# A nanobody against a Mor transcription activator domain protein

The target was a Mor transcription activator domain-containing protein from Gammaproteobacteria, and the sequence used may be a single domain of it. The site was largely helical, with a mostly nonpolar stretch near the amino terminus and two segments of mixed polar and nonpolar character further along the chain. All structures and binding outcomes described here were computed, and none was measured.

Target sequence: MVIEIIAIIGLNSTMKLIKSFGGTTFPIGKGIRFLGGPNAKRLRTILSDAEIKELSIYFAGVPLYLPRCDRVLREIRNRVFLKEYHAMRQAGASSLKCMRELPPKYGVTDRYGWDLLKKHRELVKSTGSVK

Starting nanobody sequence: QVQLVESGGGLVQAGGSLRLSCAASGFTSSIDIMAWYRQAPGKEREWVAAIITSGGSTKYADSVKGRFTISRDNAKNTVYLQMNSLKPEDTAVYYCYVFDGGDYWGQGTQVTVSA

Here is the predicted structure of the unmutated complex.
């Protein structure tokens, strides 16, 4: 799961992994056999030895399902978009000003931006808060 | 205006205990991960422990398993690291990490374990 990978190697290294191997199931083994093997060698092109070791400890024997890069980037972009929107609103900007500035900044259409806000507002209402 | 404030670091003898705290404020999105990393002099930063907030699952690096406990106060958005049976190799700057769709790092708190 991507969240668990981020917890171990951080967002930046996780994005390298997704960019290189996204949309695949990546075998993660354990111990010296994995760390000296061809799958660890593939990871060394993008991750440090420490990061590879920590992944092998956490996921040993469980294949990683790595979602496609475009899906992961879209989800992260959307969360950062919403975070900036809320920060601007707290600073006194109108919804109209936010939606004039943020969709172009994040490379989305105005309609997509408004739909994202609508989806977020509905999620907050149904759960009491976005935790 | 996100802030992560670490506390609880210090000097302790081997075998001793410390409790680190990280208070997270200014987050408007739900937090997905709260974690501790550490970096010893001349070494790369390494993961220590994490809480995945959905489901409350906790995970530990092998080097600290059984000695360290990560916990969270949901009401305060505060994560703790209880460190027992400390060893000189645990000496490092300990960093709080939070992920909510963006990543946030604390300033770090020094932990020094003397022989």
């Amino acid at each position: 799961m991507v969240i668990e990978i981020i917890a171990i190697i951080g967002l930046n290294s996780t994005m390298k992994l997704i960019k290189s191997f996204g949309g695949t199931t990546f075998p993660i083994g354990k111990g010296i056999r994995f760390l000296g093997g061809p799958n660890a060698k593939r990871l060394r092109t993008i991750l440090s030895d420490a990061e590879i070791k920590e992944l092998s400890i956490y996921f040993a024997g469980v294949p990683l399902y790595l979602p496609r890069c475009d899906r992961v980037l879209r989800e992260i972009r959307n969360r950062v978009f919403l975070k900036e929107y809320h920060a601007m609103r707290q600073a006194g900007a109108s919804s109209l000003k936010c939606m004039r500035e943020l969709p172009p900044k994040y490379g989305v259409t105005d309609r997509y931006g408004w739909d994202l806000l609508k989806k977020h507002r509905e999620l907050v209402k149904s759960t009491g808060s976005v935790k | 205006q996100v802030q992560l404030v670490e506390s609880g670091g210090g000097l302790v003898q081997a075998g001793g205990s410390l409790r680190l705290s990280c208070a997270a404020s200014g987050f408007t999105s739900s937090i997905d991960i709260m974690a501790w990393y550490r970096q010893a002099p001349g070494k790369e930063r390494e993961w220590v422990a994490a809480i995945i907030t959905s489901g409350g699952s906790t995970k530990y690096a092998d080097s600290v398993k059984g000695r360290f406990t990560i916990s969270r106060d949901n009401a305060k958005n505060t994560v703790y690291l209880q460190m027992n049976s400390l060893k000189p190799e645990d000496t490092a700057v300990y960093y709080c990490y939070v992920f909510d769709g963006g990543d946030y790092w604390g300033q770090g708190t020094q932990v020094t374990v003397s022989a």

Residues are numbered sequentially along each chain, without an antibody numbering scheme. In the starting model, the nanobody's CDR loops and framework met the target's first helix (including Ile3, Ile6, Ala7 and Ile8) and nearby Leu11, the segment from Glu54 to Tyr58, and the helix bearing Arg79 and Lys83. Each trial mutated the nanobody and was compared with the best design so far.

Trial 1. Thr28Lys left predicted affinity about the same. In CDR1, Thr28 had only grazed target Lys83, His86 and Gln90, and the lysine merely brushed Ala87. Target Lys83 exchanged its bonds to the binder's Asp100 and Tyr104 for bonds to Ser30 and Asp32, a trade that may have been roughly even. The starting design was kept.

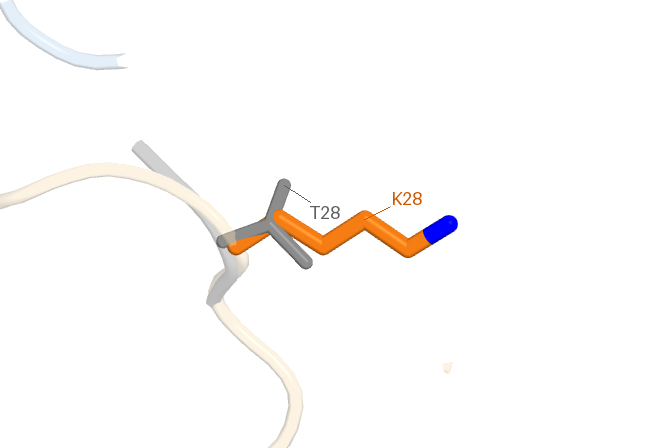
Thr28Lys, with the old side chain in gray and the new in orange; target residues, blue in these close-ups, are too distant to be drawn here. The close-ups each come from a single predicted structure, whose polar contacts are dashed; a bond that most other predictions lack is treated as absent in the text.

Trial 2. Ser54Ala + Asp100Asn gave a poorer predicted binder, which could not be placed reliably on the target. Ser54 in CDR2 had made no consistent contact, whereas Asp100 in CDR3 had formed a salt bridge with target Lys83 and a backbone hydrogen bond to Arg79. Asparagine keeps the shape of aspartate without its charge, but the effects of the two mutations could not be separated.

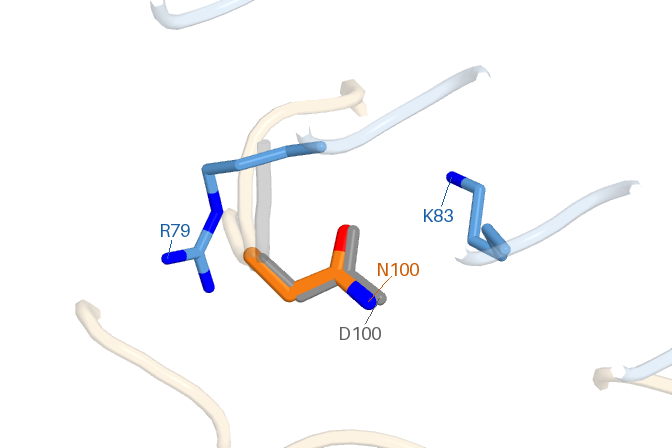
Asp100Asn, laid onto the earlier pose beside target Arg79 and Lys83.

Trial 3. With Asp100Tyr, computed binding went down, and the binding position became uncertain. A large neutral ring replaced the carboxylate that had paired with target Lys83. Tyrosine may have given up that pairing without fitting well enough to supply anything in return.

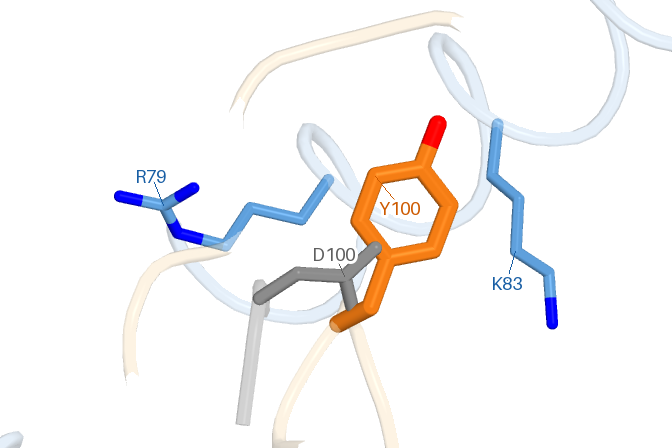
Asp100Tyr near target Arg79 and Lys83.

Trial 4. Ser29Gln + Ala35Gly ranked about level with the starting design. Ser29 in CDR1 had lain at the fringe of target Arg79 and Lys83, and the longer glutamine rested against Lys83. Glycine gave up the faint contact of Ala35 with target Ala7. As in trial 1, Lys83 paired with the binder's Asp32 instead of Asp100, suggesting that either acid could serve it. Neither mutation was retained.

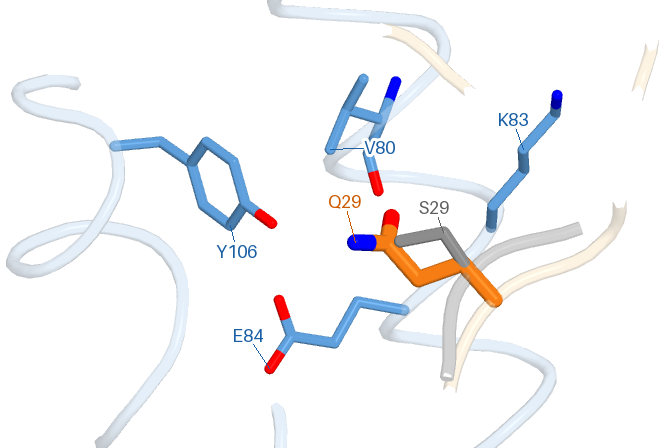
Ser29Gln among target Val80, Lys83, Glu84 and Tyr106, with the old binder laid onto the new pose.

Trial 5. Predicted affinity fell sharply with Asp32Thr. Asp32 in CDR1 had formed a salt bridge with target Arg79, which a neutral threonine cannot reproduce. The variant had no dependable modelled position, consistent with this charge pair helping to anchor the loop.

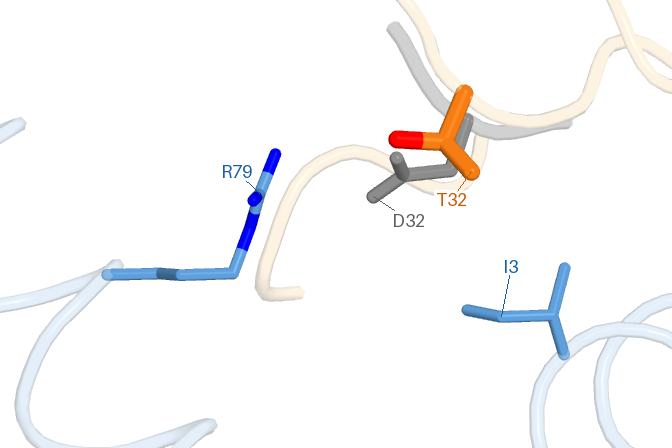
Asp32Thr, laid onto the earlier pose beside target Ile3 and Arg79.

Trial 6. Thr28Gln + Ser29Lys ranked lower, and no trustworthy complex emerged. Both original residues had made only glancing contacts around target Lys83, so lost contacts explained little. A new positive charge near Arg79 and Lys83 may have been unfavorable, although neither mutation was tested alone.

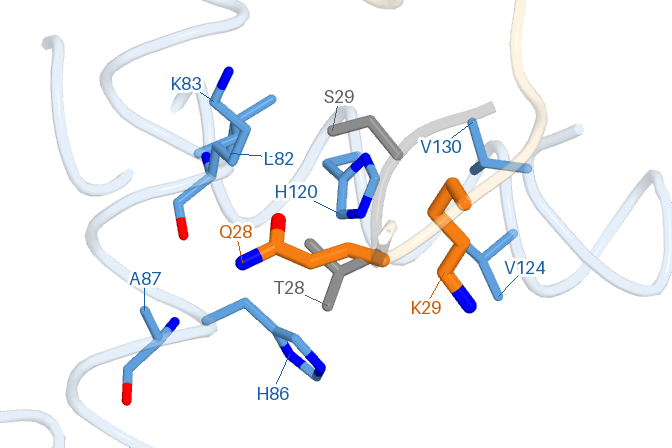
Thr28Gln + Ser29Lys, laid onto the earlier pose near target Leu82, Lys83, His86 and Ala87.

Trial 7. Phe99Ile made a much poorer predicted binder. The ring of Phe99 in CDR3 had lain against target Ile3, Ile6 and Leu11, and without it the nanobody's placement was uncertain. Isoleucine is also hydrophobic, but it is smaller and branches near the backbone, so it probably could not cover the same patch.

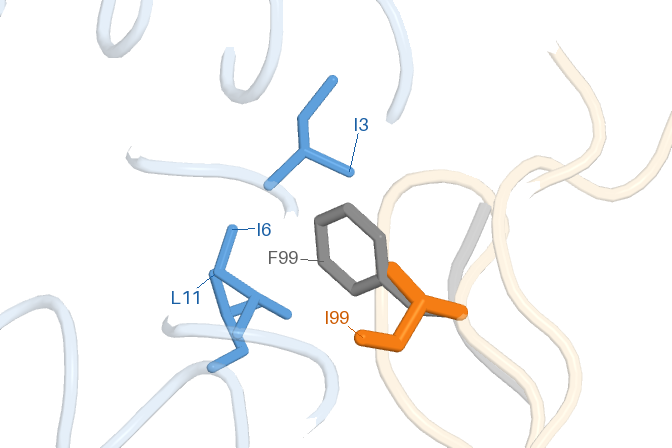
Phe99Ile by target Ile3, Ile6 and Leu11.

Trial 8. Computed binding was essentially unchanged by Ser30Thr. Ser30 in CDR1 had made a backbone hydrogen bond to target Arg79, whereas the threonine kept no regular contact. The binder's Asp100 also lost its hydrogen bond to Arg79, while framework Tyr60 gained a backbone hydrogen bond to target Tyr58. These shifts appeared to matter little, and the starting design remained the best design so far.

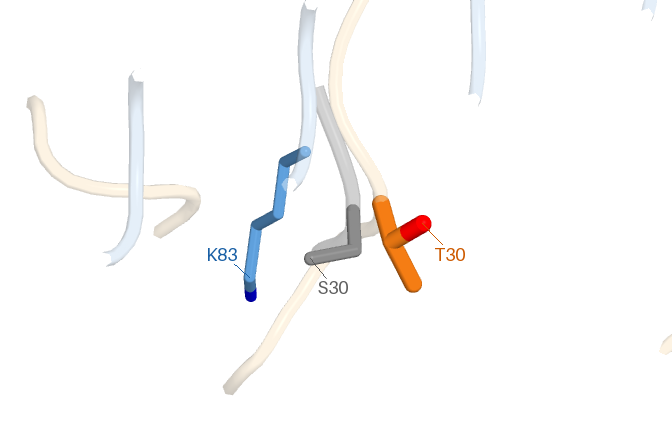
Ser30Thr near target Lys83, with the old binder laid onto the new pose.

Trial 9. Asp100His raised predicted affinity by a large margin. The aspartate's bonds to target Arg79 and Lys83 gave way to contact between the histidine ring and Val80. CDR1 engaged the same helix more closely, with Thr28 hydrogen-bonding to target Glu84 and Ser29 settling against Lys83 and Glu84. A few contacts were lost, including the hydrogen bond from the binder's Tyr104 to Lys83. Since neither tyrosine nor the asparagine-containing variant had helped, removal of the charge seemed an insufficient explanation; the compact imidazole may have suited the space beside Val80. This variant became the best design so far.

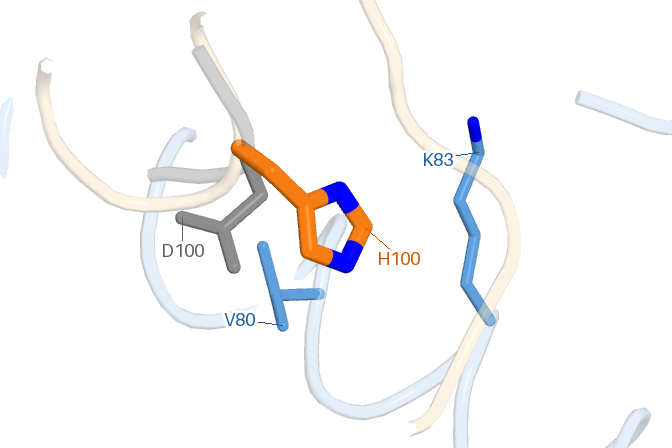
Asp100His beside target Val80 and Lys83, with the old binder laid onto the new pose.

Trial 10. Asp32Gly, made in the His100 design, ranked far lower. Asp32 by then formed salt bridges with both target Arg79 and Lys83 and also touched Ile3. Glycine removed the whole side chain, and the model no longer settled on a clear arrangement. Together with the threonine result, this pointed to a need for the carboxylate.

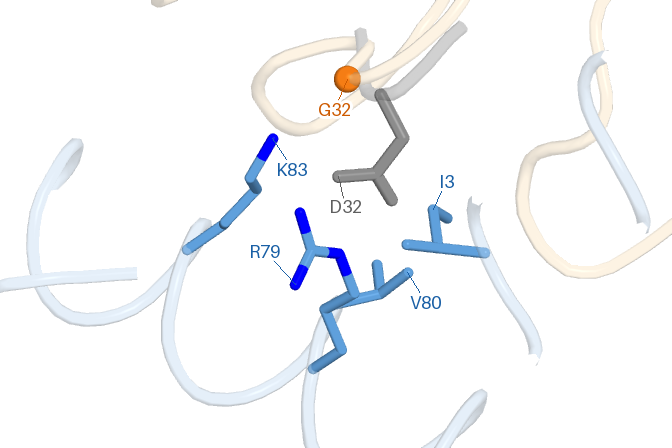
Asp32Gly, laid onto the earlier pose by target Ile3, Arg79, Val80 and Lys83.

Trial 11. Computed binding dropped steeply with Ser29Met, leaving the binding position in doubt. Ser29 had been nestled against target Lys83 and Glu84, where a long nonpolar side chain may have been hard to accommodate. Glutamine had been tolerated in trial 4, but that was before His100 brought this position into closer contact.

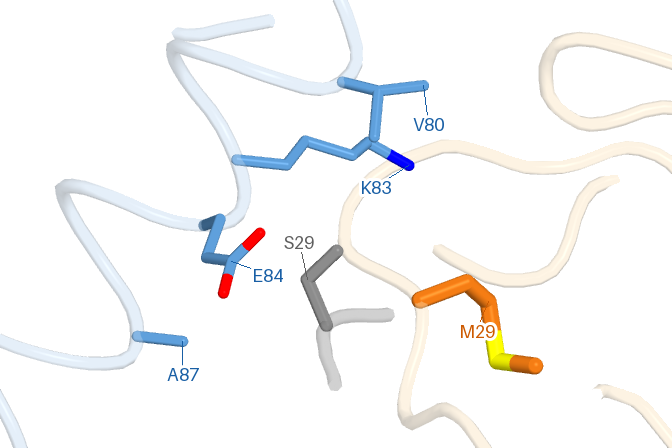
Ser29Met, laid onto the earlier pose among target Val80, Lys83, Glu84 and Ala87.

Trial 12. Ile52Asp was a far poorer predicted binder and yielded no reliable complex. Ile52 in CDR2 had rested against target Glu4 and Ala7. Aspartate removed that hydrophobic surface and introduced a negative charge likely to be repelled by Glu4.

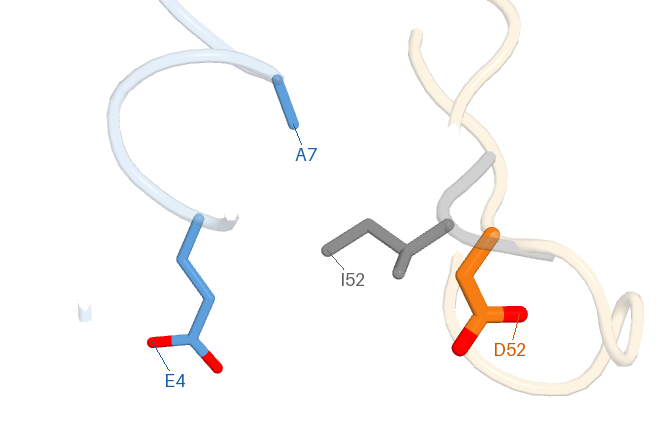
Ile52Asp, laid onto the earlier pose next to target Glu4 and Ala7.

Trial 13. For Ser29Arg + Gly102Val, predicted affinity fell greatly, and the nanobody could not be positioned with confidence. Arginine put a long, positive side chain where serine had met target Lys83 and Glu84. Valine added branching to CDR3 where Gly102 had just reached target Leu11. Crowding at position 29 would agree with the methionine result, but the valine may also have contributed.

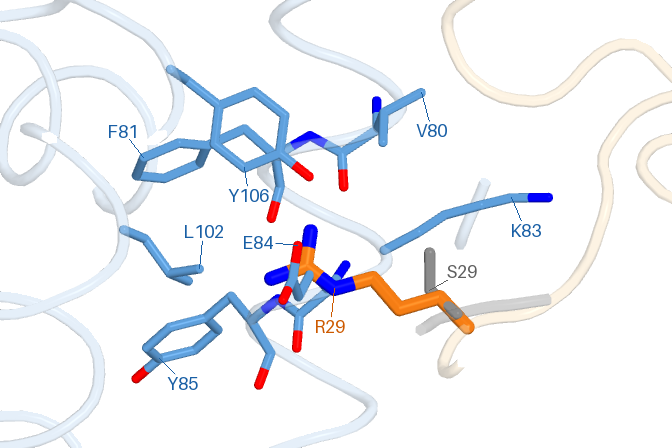
Ser29Arg, laid onto the earlier pose with surrounding target residues including Val80, Lys83 and Glu84.

Trial 14. Ile33Val + Phe99Leu ranked much lower. Ile33 in CDR1 had covered target Ile3, Ile6 and Ala7, but valine reached only Ala7. Phe99 had spanned target Ile3, Ile6, Leu11 and Ile76, but leucine reached only Ile6. The binder's Asp32 also lost packing against Arg79. Both mutations preserved hydrophobicity while reducing size, and together they probably left the nonpolar patch underfilled.

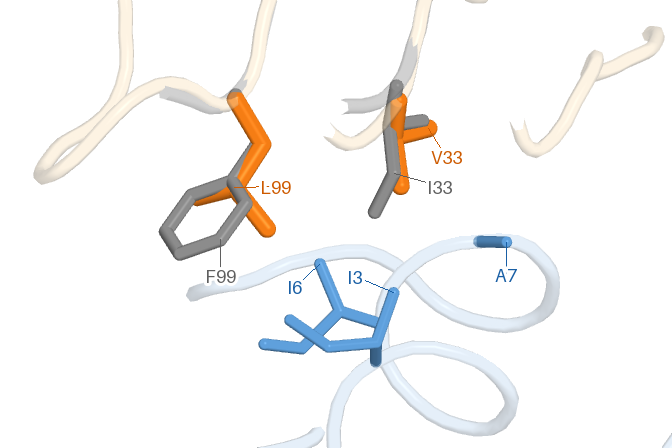
Ile33Val + Phe99Leu against target Ile3, Ile6 and Ala7, with the old binder laid onto the new pose.

Trial 15. With Gly102Lys + Asp103Glu, computed binding went up. In CDR3, Glu103 kept the aspartate's contact with target Leu11 and added a hydrogen bond to its backbone, plausibly because of the extra methylene group. Lys102, like the glycine, only skimmed Leu11, and the binder's Ile52 regained contact with target Ile3. The gain could not be assigned to either mutation alone. Both joined His100 in the best design so far.

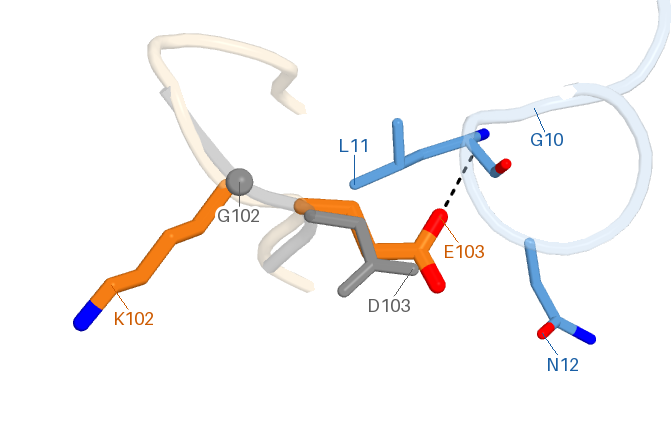
Gly102Lys + Asp103Glu near target Gly10, Leu11 and Asn12.

Trial 16. Lys59Ser caused a large fall in predicted affinity. Lys59 in CDR2 had stretched across target Glu4, Ile8 and Tyr58, whereas serine touched only Tyr58. Framework Trp47 also lost its contact with Tyr58, and Tyr60 its backbone hydrogen bond to that residue. The long lysine chain probably supported this whole region, and its charge may have complemented Glu4, although no salt bridge was modelled.

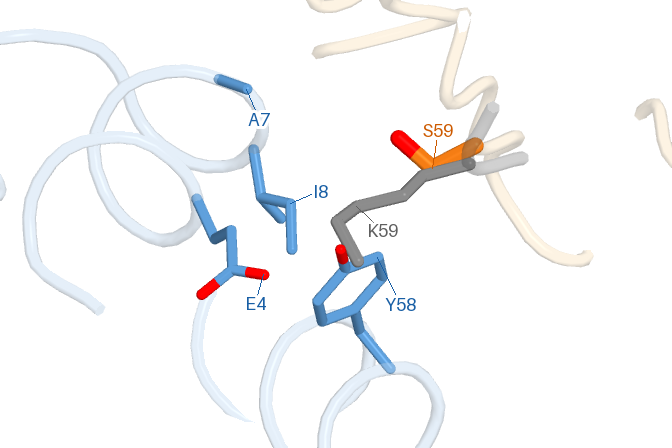
Lys59Ser with target Glu4, Ala7, Ile8 and Tyr58.

Trial 17. The Ile52Leu variant ranked far below the best design so far. Leucine kept the contacts with target Glu4 and Ala7 but lost the one with Ile3. Because the two side chains are isomers, shape appeared to matter as well as hydrophobicity, though this small change in contacts did not fully explain so large a fall.

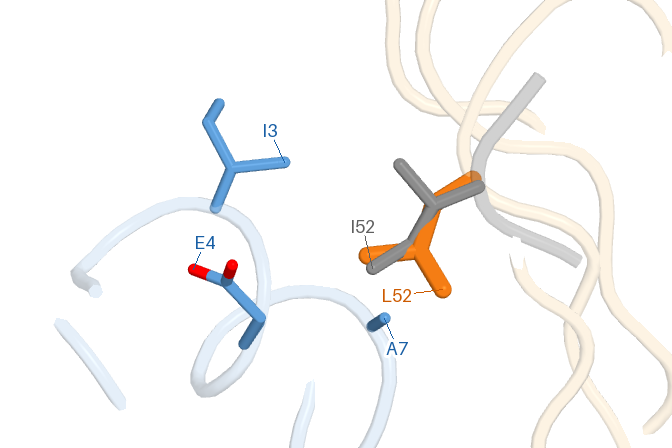
Ile52Leu beside target Ile3, Glu4 and Ala7.

The best design overall was that of trial 15, carrying Asp100His + Gly102Lys + Asp103Glu. It ranked far above the starting nanobody, and its interface was predicted with confidence.

Final nanobody sequence: QVQLVESGGGLVQAGGSLRLSCAASGFTSSIDIMAWYRQAPGKEREWVAAIITSGGSTKYADSVKGRFTISRDNAKNTVYLQMNSLKPEDTAVYYCYVFHGKEYWGQGTQVTVSA

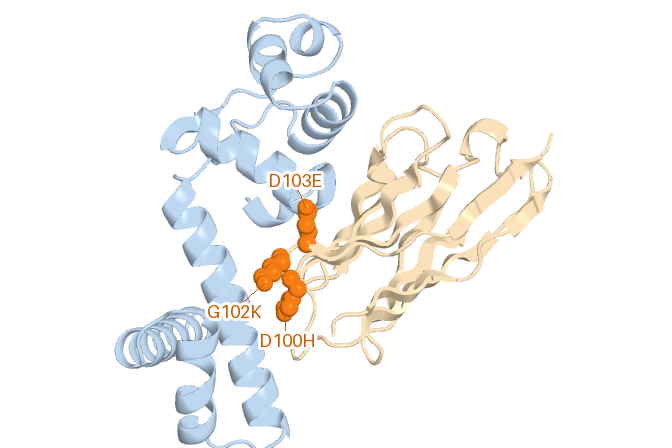
The final complex, with the target in pale blue, the binder in pale orange and the side chains that differ from the start as orange spheres.

For this target, the predictions favored full, well-shaped hydrophobic coverage of the first helix and nearby Leu11, supplied by the binder's Ile33, Ile52 and Phe99. They favored a long side chain at binder position 59, as lysine provided, spanning target Glu4, Ile8 and Tyr58 alongside framework Trp47. At the helix bearing Arg79 and Lys83, they favored an acid at binder position 32, a histidine at 100 against target Val80 and, with that histidine present, a small serine at 29. Lys102 and Glu103 were favored as a pair, with the glutamate reaching the backbone of target Leu11. The changes to avoid, by these predictions, were removing the charge at binder position 32, shrinking the hydrophobic core or residue 59, putting an acid or even a leucine at 52, and placing a long side chain at 29 once CDR1 lay close against the target.